# Minibinder designs against the exodeoxyribonuclease 7 small subunit

The target is the exodeoxyribonuclease 7 small subunit from Hymenobacteraceae.

Target sequence: MTPYKDIKTMTYREATQELEEILRAIENDSVDVDELTQKVQRSSQLIKLCKEKLRAAEQAIDQVFNEENCEEPAKQKKAEGKVSGSGTLF

Starting binder sequence: SEYRRKMRKADRAMNRLERLLEELERRKGSSRDIRKIIRASNIFIKEQEEFMEVLEEMGGEDHEERIKLLKLIIRLLNVLIRFVKRLLAQ

Computed backbone of the complex, before any changes:
């Protein structure tokens, strides 16, 4: 049974927890020089996963707030002439 | 817009972090490259501290996880900088 999970199956939360464990091990000097290289490589992979998940969440949030920032051609572009606002929250 | 600009800035900083970790993994003993990594890491830490202040001002729990990740990354960088400085002193 392998002691660590495949990156592709990890959630953001699992990745940040593993990052914290790696960090604590290095802070406590519990890591040999040989292990340090592996821990750094693992940390890089975990950070890459976390970055991708945060970027996707940020783009979705940004689109909801801006309404006009549409990079998807899922629907025809919003008519730029329709400025009749539905702005209920200011 | 301002929020998006800050998010793109954070994304570039994380790309720089990935490069710093790869260079640390390949450690070659070149003190010049190591000093560049330390300098870039300190700049990254400052930029992320400013970004976290922006996220905290926006409020809400939707940014709390990003702040936690950034704090973990900053702690990891500080620990790695300390370890790399020890290697330089050899």
């Amino acid at each position: 049974m392998t002691p660590y999970k495949d990156i592709k199956t990890m959630t953001y939360r699992e990745a940040t927890q593993e990052l914290e464990e790696i960090l604590r091990a290095i802070e406590n000097d519990s890591v040999d020089v040989d292990e340090l290289t592996q821990k750094v490589q693992r940390s890089s992979q975990l950070i890459k996963l976390c970055k991708e998940k945060l970027r996707a969440a940020e783009q979705a949030i940004d689109q909801v707030f801006n309404e006009e920032n549409c990079e998807e051609p899922a629907k025809q572009k919003k008519a730029e002439g329709k400025v009749s606002g539905s702005g209920t929250l200011f | 817009s301002e929020y998006r600009r800050k998010m793109r800035k954070a994304d570039r900083a994380m790309n720089r972090l990935e490069r710093l970790l790869e260079e640390l993994e390949r450690r070659k003993g070149s003190s010049r490259d190591i000093r560049k990594i330390i300098r870039a890491s300190n700049i990254f830490i400052k930029e992320q501290e400013e970004f976290m202040e922006v996220l905290e001002e926006m409020g809400g729990e939707d940014h709390e996880e990003r702040i936690k990740l950034l704090k973990l990354i900053i702690r990891l960088l500080n620990v790695l900088i300390r370890f790399v400085k020890r290697l330089l002193a050899q």

All structures and effects on binding here are computed rather than measured, and they may be mistaken.

## 1. E65->Y

With E65->Y in the binder's third helix, predicted affinity is essentially unchanged. The starting design, which remains the reference, has no reliable placement on the target. In the variant, Y65 lies against target L54 and shares a backbone hydrogen bond with target Y12, but these contacts bring no overall gain.

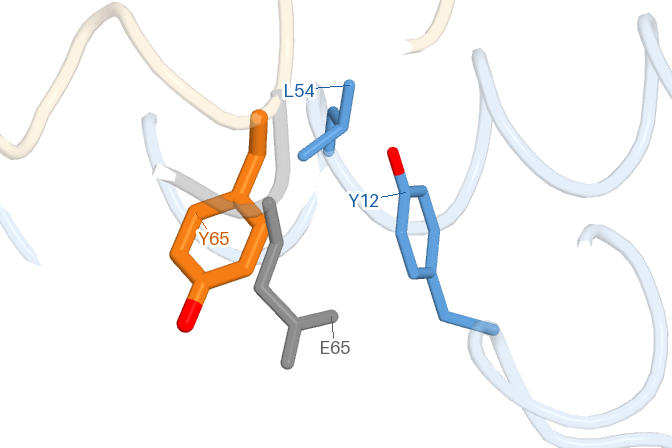
E65->Y near target Y12 and L54, with the old side chain gray, the new one orange and target residues blue. These views use one predicted model apiece and draw its polar contacts as dashes; the text goes by what most predictions agree on, which may be fewer bonds.

## 2. L69->M

L69->M, also in helix 3, comes out level with the reference and is not kept. Where the leucine's partners are uncertain, methionine rests against target Y12, C50 and L54. Both side chains are nonpolar and similar in size, which may explain the tie.

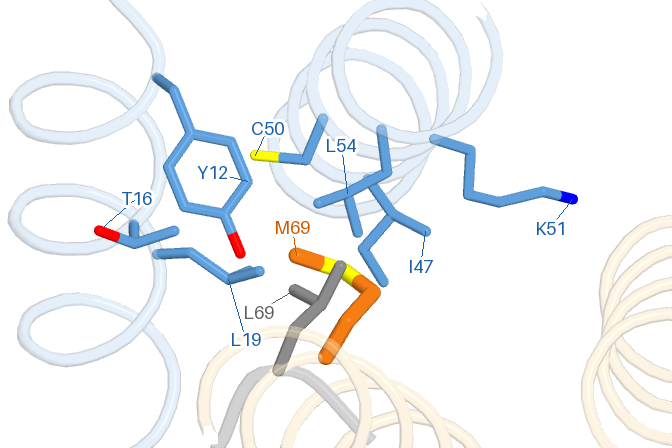
L69->M with target Y12, C50, L54 and their neighbors.

## 3. L69->E

The calculation disfavors L69->E, and the leucine stays. Neither version docks convincingly, so no particular lost contact can be blamed. If this position faces the largely nonpolar patch that methionine reaches in design 2, a carboxylate would give up water there with little compensation.

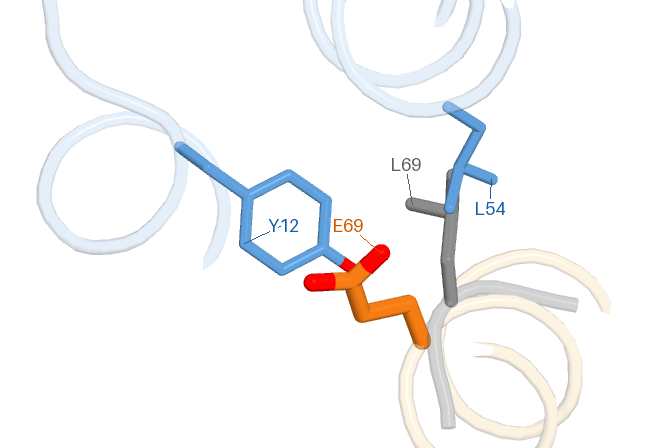
L69->E near target Y12 and L54, with the old binder superimposed on the new pose.

## 4. E25->N

Replacement E25->N in helix 1 makes no appreciable difference to the prediction. Exchanging the charge for a shorter, neutral amide leaves the binding mode as uncertain as before, and the reference stands.

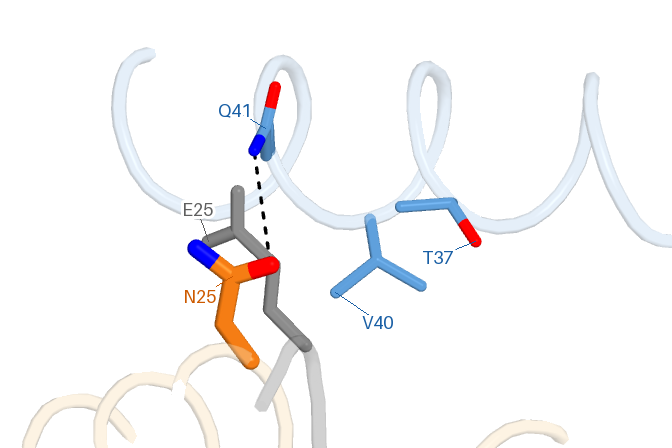
E25->N beside target T37, V40 and Q41.

## 5. S1->N

For S1->N, at the binder's N-terminus, the calculation shows no preference. The serine has no dependable contacts, and the asparagine only grazes target C70. Such a glancing touch from a chain end probably adds little, and the replacement is dropped.

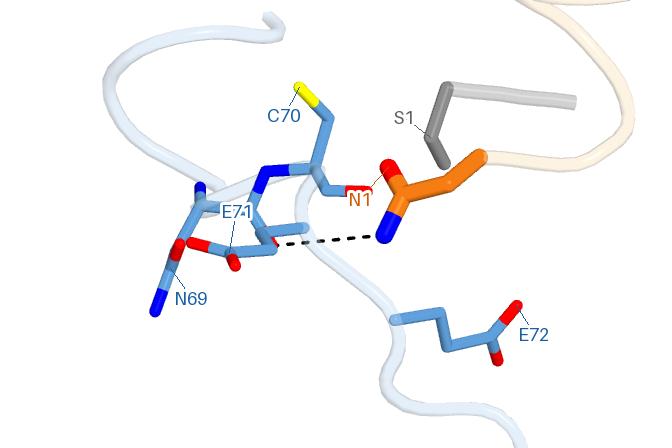
S1->N with target N69, C70, E71 and E72.

## 6. R4->M

R4->M, near the beginning of helix 1, leaves predicted affinity about where it is. A positive charge gives way to a nonpolar chain, but the complex is poorly defined with either. The reference keeps its arginine.

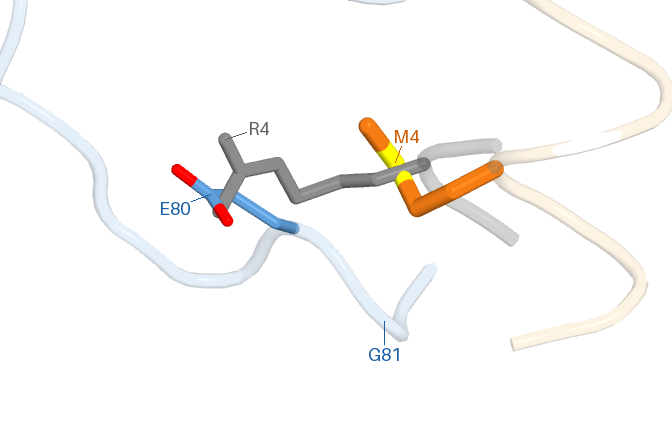
R4->M near target E80 and G81, with the old binder superimposed on the new pose.

## 7. L76->M

The helix 3 replacement L76->M is neither favored nor disfavored. Methionine preserves the hydrophobic character while adding flexibility, and the binder's placement stays unresolved. The starting sequence is still the reference.

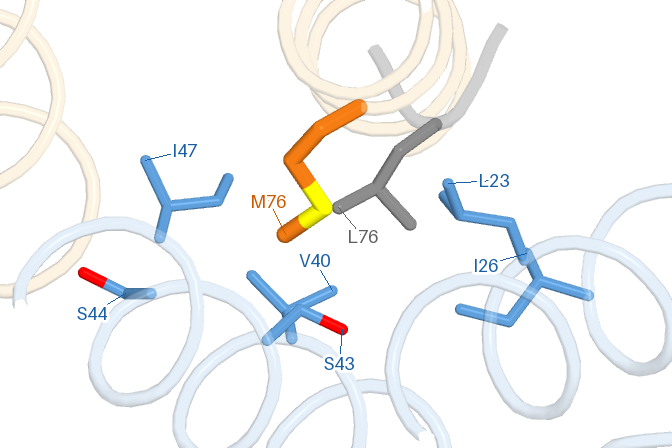
L76->M among target L23, I26, V40, S43, S44 and I47.

## 8. E25->A

With E25->A, predicted affinity increases, and this design becomes the reference. The binder now takes a defined position, with A25 in light contact with target T37 and Q41. Since asparagine gives no gain here, removing the charge seems insufficient on its own. Alanine's small size and strong helix propensity may let helix 1 settle close to the target.

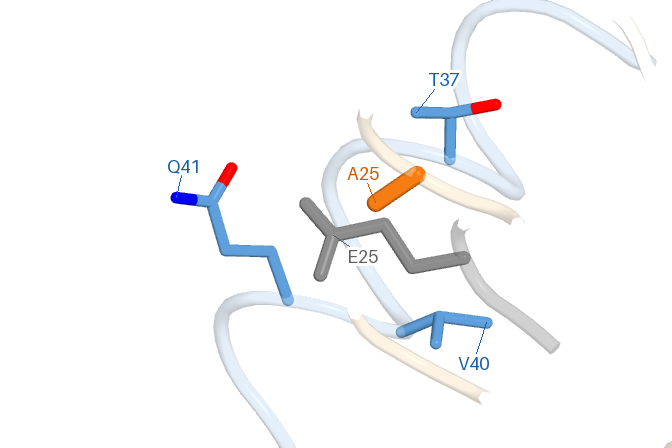
E25->A facing target T37, V40 and Q41.

## 9. L69->K/L80->R

The helix 3 pair L69->K/L80->R comes out far behind in the prediction and is discarded. In the reference, L69 sits against target C50, while L80 covers target L36 and V40. With both leucines replaced by charged residues, no reliable docking remains. Burying charge on these nonpolar surfaces is a likely cost, although the two effects cannot be separated.

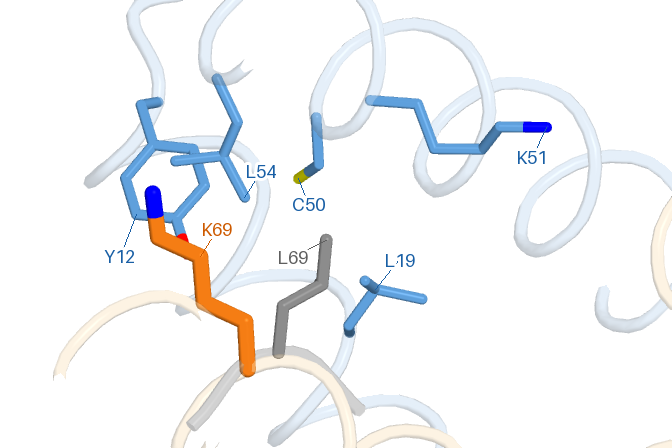
L69->K near target Y12, L19, C50, K51 and L54, with the variant superimposed on the earlier pose.

## 10. E65->I/L72->Y

Predicted affinity decreases sharply with E65->I/L72->Y, both in helix 3, so the reference holds. Beforehand, E65 has a backbone hydrogen bond with target Y12, and L72 leans on target T16 and E20. Afterward, the binder's placement is uncertain. Tyrosine may be too bulky at 72, and β-branched isoleucine suits a helix less well than glutamate, but this design isolates neither.

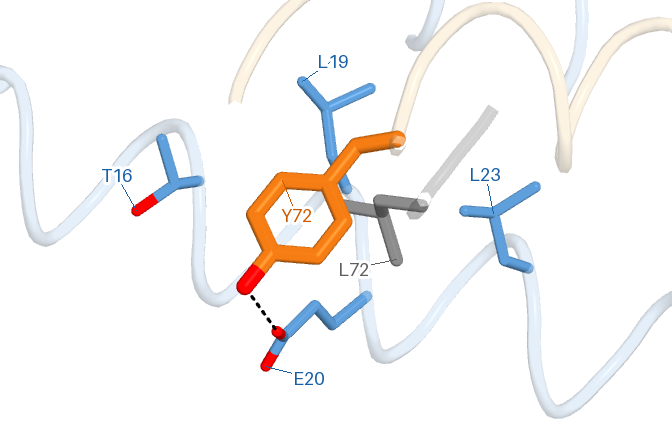
L72->Y beside target T16, L19, E20 and L23.

## 11. E65->A/F83->V

The calculation strongly favors E65->A/F83->V, and these helix 3 replacements join A25 in the new reference. A65 retains the backbone hydrogen bond with target Y12, so that bond does not need glutamate. F83 rests firmly on target I26 and L36, whereas valine just brushes them and target D29.

Helix 1 gains contacts as well: binder N15 hydrogen-bonds to target K51, and binder E18 hydrogen-bonds to target S44 while lying against target I47. Smaller side chains on helix 3 may let both helices seat better, though neither replacement can be credited alone.

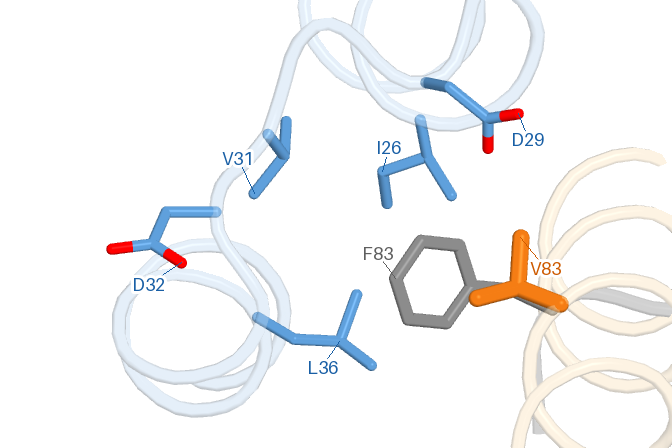
F83->V with target I26, D29, V31, D32 and L36.

## 12. R66->H

R66->H in helix 3 is heavily disfavored and is not carried forward. Arginine lays its long chain on target L54 and forms a salt bridge with target E58. Histidine, shorter and mostly neutral, loses the bridge and scarcely reaches L54.

The binder also shifts. Despite new contacts, including a salt bridge from binder D11 to target K51, the hydrogen bonds from binder E22 and A25 to target S44 and T37 disappear. Arginine's reach and charge appear to help hold the arrangement.

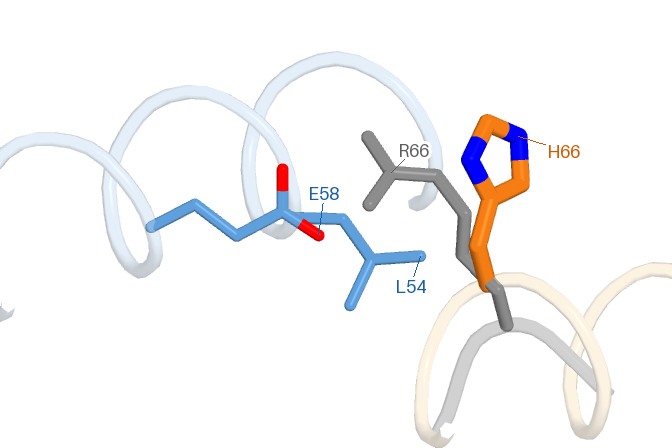
R66->H opposite target L54 and E58.

## 13. L69->F

With L69->F, the design falls well behind the reference in the prediction, and leucine is retained. The ring extends leucine's contact with target C50 to target Y12, I47 and L54. However, binder E18 and E22 lose their hydrogen bonds to target S44, and binder A25 loses its bond to target T37. The added bulk may disturb the seating of helix 1, so broader local contact need not mean a better interface.

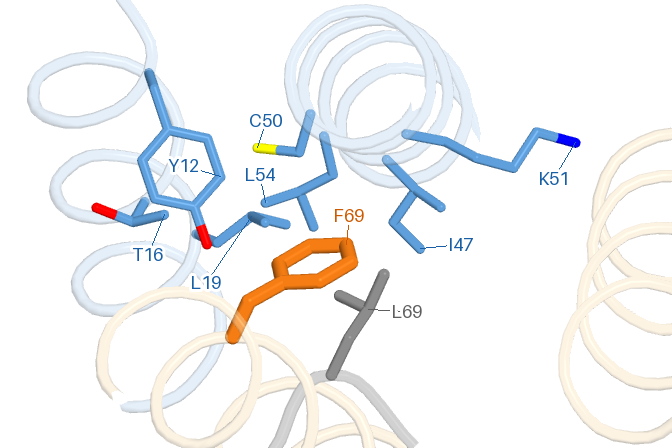
L69->F surrounded by target Y12, T16, L19, I47, C50, K51 and L54.

## 14. L72->F

A large decrease in predicted affinity follows L72->F, which is set aside. Leucine fits against target L19 and E20, while phenylalanine meets target T16 and L19. Binder D11 takes over from binder E18 in pairing with target K51, and the helix 1 hydrogen bonds to target S44 and T37 from E22 and A25 are lost. Taken with design 10, this suggests that an aromatic ring fits poorly at 72.

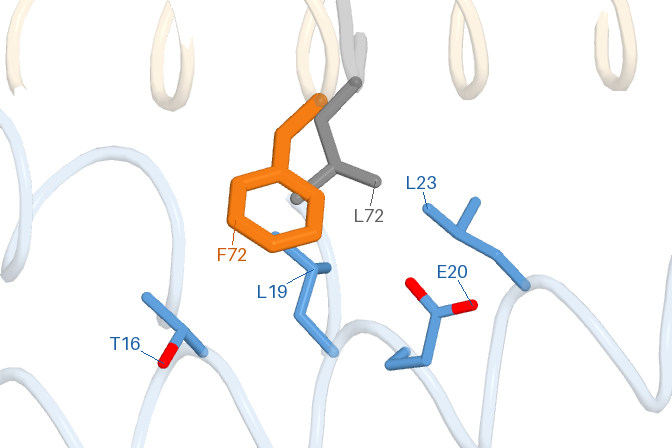
L72->F next to target T16, L19, E20 and L23.

## 15. V79->A

V79->A in helix 3 comes out ahead in the prediction and becomes the reference. Valine contacts target L23, I26 and E27, and alanine keeps only I26 and E27. The contacts alone do not explain the gain. Alanine may ease a tight fit or stabilize the helix better than β-branched valine.

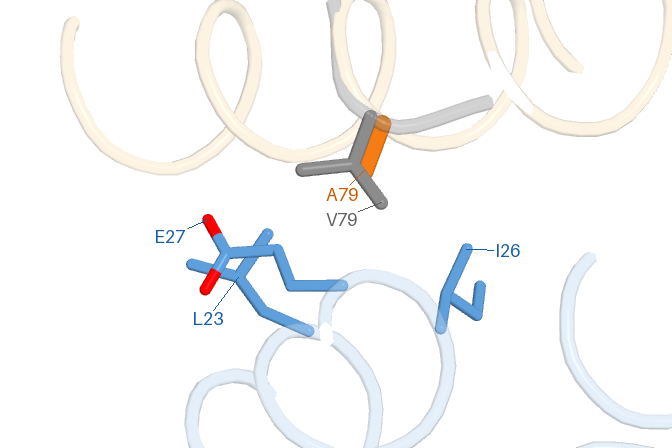
V79->A against target L23, I26 and E27.

## 16. E22->K/A25->E

The helix 1 pair E22->K/A25->E is strongly disfavored by the calculation, leaving the reference unchanged. E22's hydrogen bond to target S44 gives way to a lysine resting on target T37. A25 has a backbone hydrogen bond with T37 and lies against target V40. The glutamate replacing it also bonds to T37, but leaves V40 and approaches the like charge of target D34.

The binder moves, and its N15 loses the hydrogen bond to target K51. Repulsion at 25 would agree with design 8, but the charge reversal at 22 may contribute too.

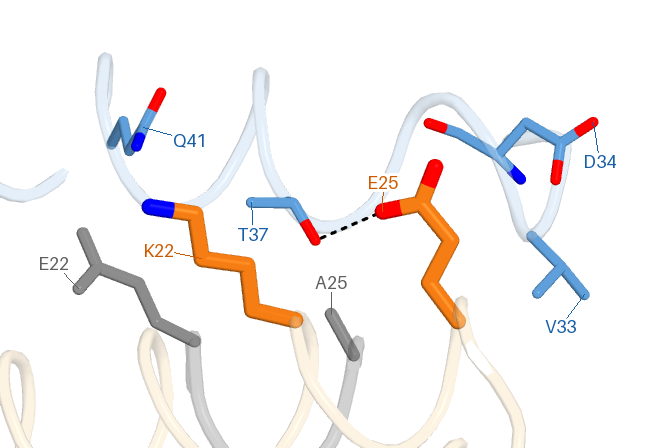
E22->K/A25->E near target V33, D34, T37 and Q41, with the old binder superimposed on the new pose.

## 17. R75->H

Predicted affinity decreases substantially with R75->H in helix 3, and the arginine is kept. Both side chains contact target L23, but only arginine forms a salt bridge with target E27. Binder L72 gains a contact with target T16, while binder E18 loses one with target I47. As at position 66, histidine seems unable to substitute for a long, charged side chain.

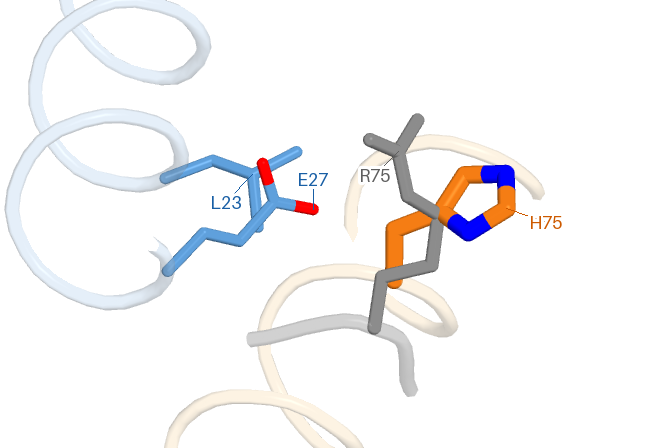
R75->H beside target L23 and E27.

## The resulting binder

The best design overall is design 15, which carries E25->A/E65->A/V79->A/F83->V. It comes out far ahead of the start in the prediction and has a well-defined modelled interface.

Its sequence: SEYRRKMRKADRAMNRLERLLEELARRKGSSRDIRKIIRASNIFIKEQEEFMEVLEEMGGEDHEARIKLLKLIIRLLNALIRVVKRLLAQ

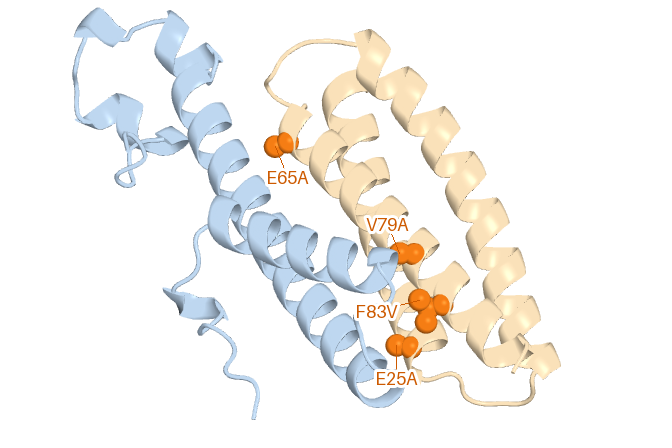
The whole complex, with the target pale blue, the binder pale orange and side chains that differ from the start as orange spheres.

## What the predictions favor

The predictions favor an aliphatic stripe along binder helix 3. L69 meets target C50, L72 meets L19 and E20, I73 meets I47, L76 meets L23, L80 meets L36 and V40, and L87 meets V33. Methionine is neutral at 69 and 76, though tried only in the poorly docked starting design.

Binder arginines flank this stripe and pair with target acids: R66 with E58, R75 with E27 and R86 with D29. Length and positive charge appear important at 66 and 75, while 86 is untested. Helix 1 adds mostly polar links, from binder R4 to target D62, N15 and E18 to target K51, and E22 to target S44. Binder M14 also rests on target K51.

Small side chains are favored where the helices approach closely. Alanine helps on its own at binder positions 25 and 79, and A65 and V83 help as a pair. The calculations argue against aromatic rings at 69 and 72, charge within the nonpolar stripe, histidine at 66 or 75, and lysine at 22 combined with glutamate at 25. Extra contact at one position is a poor trade when it comes with the loss of helix 1's hydrogen bonds.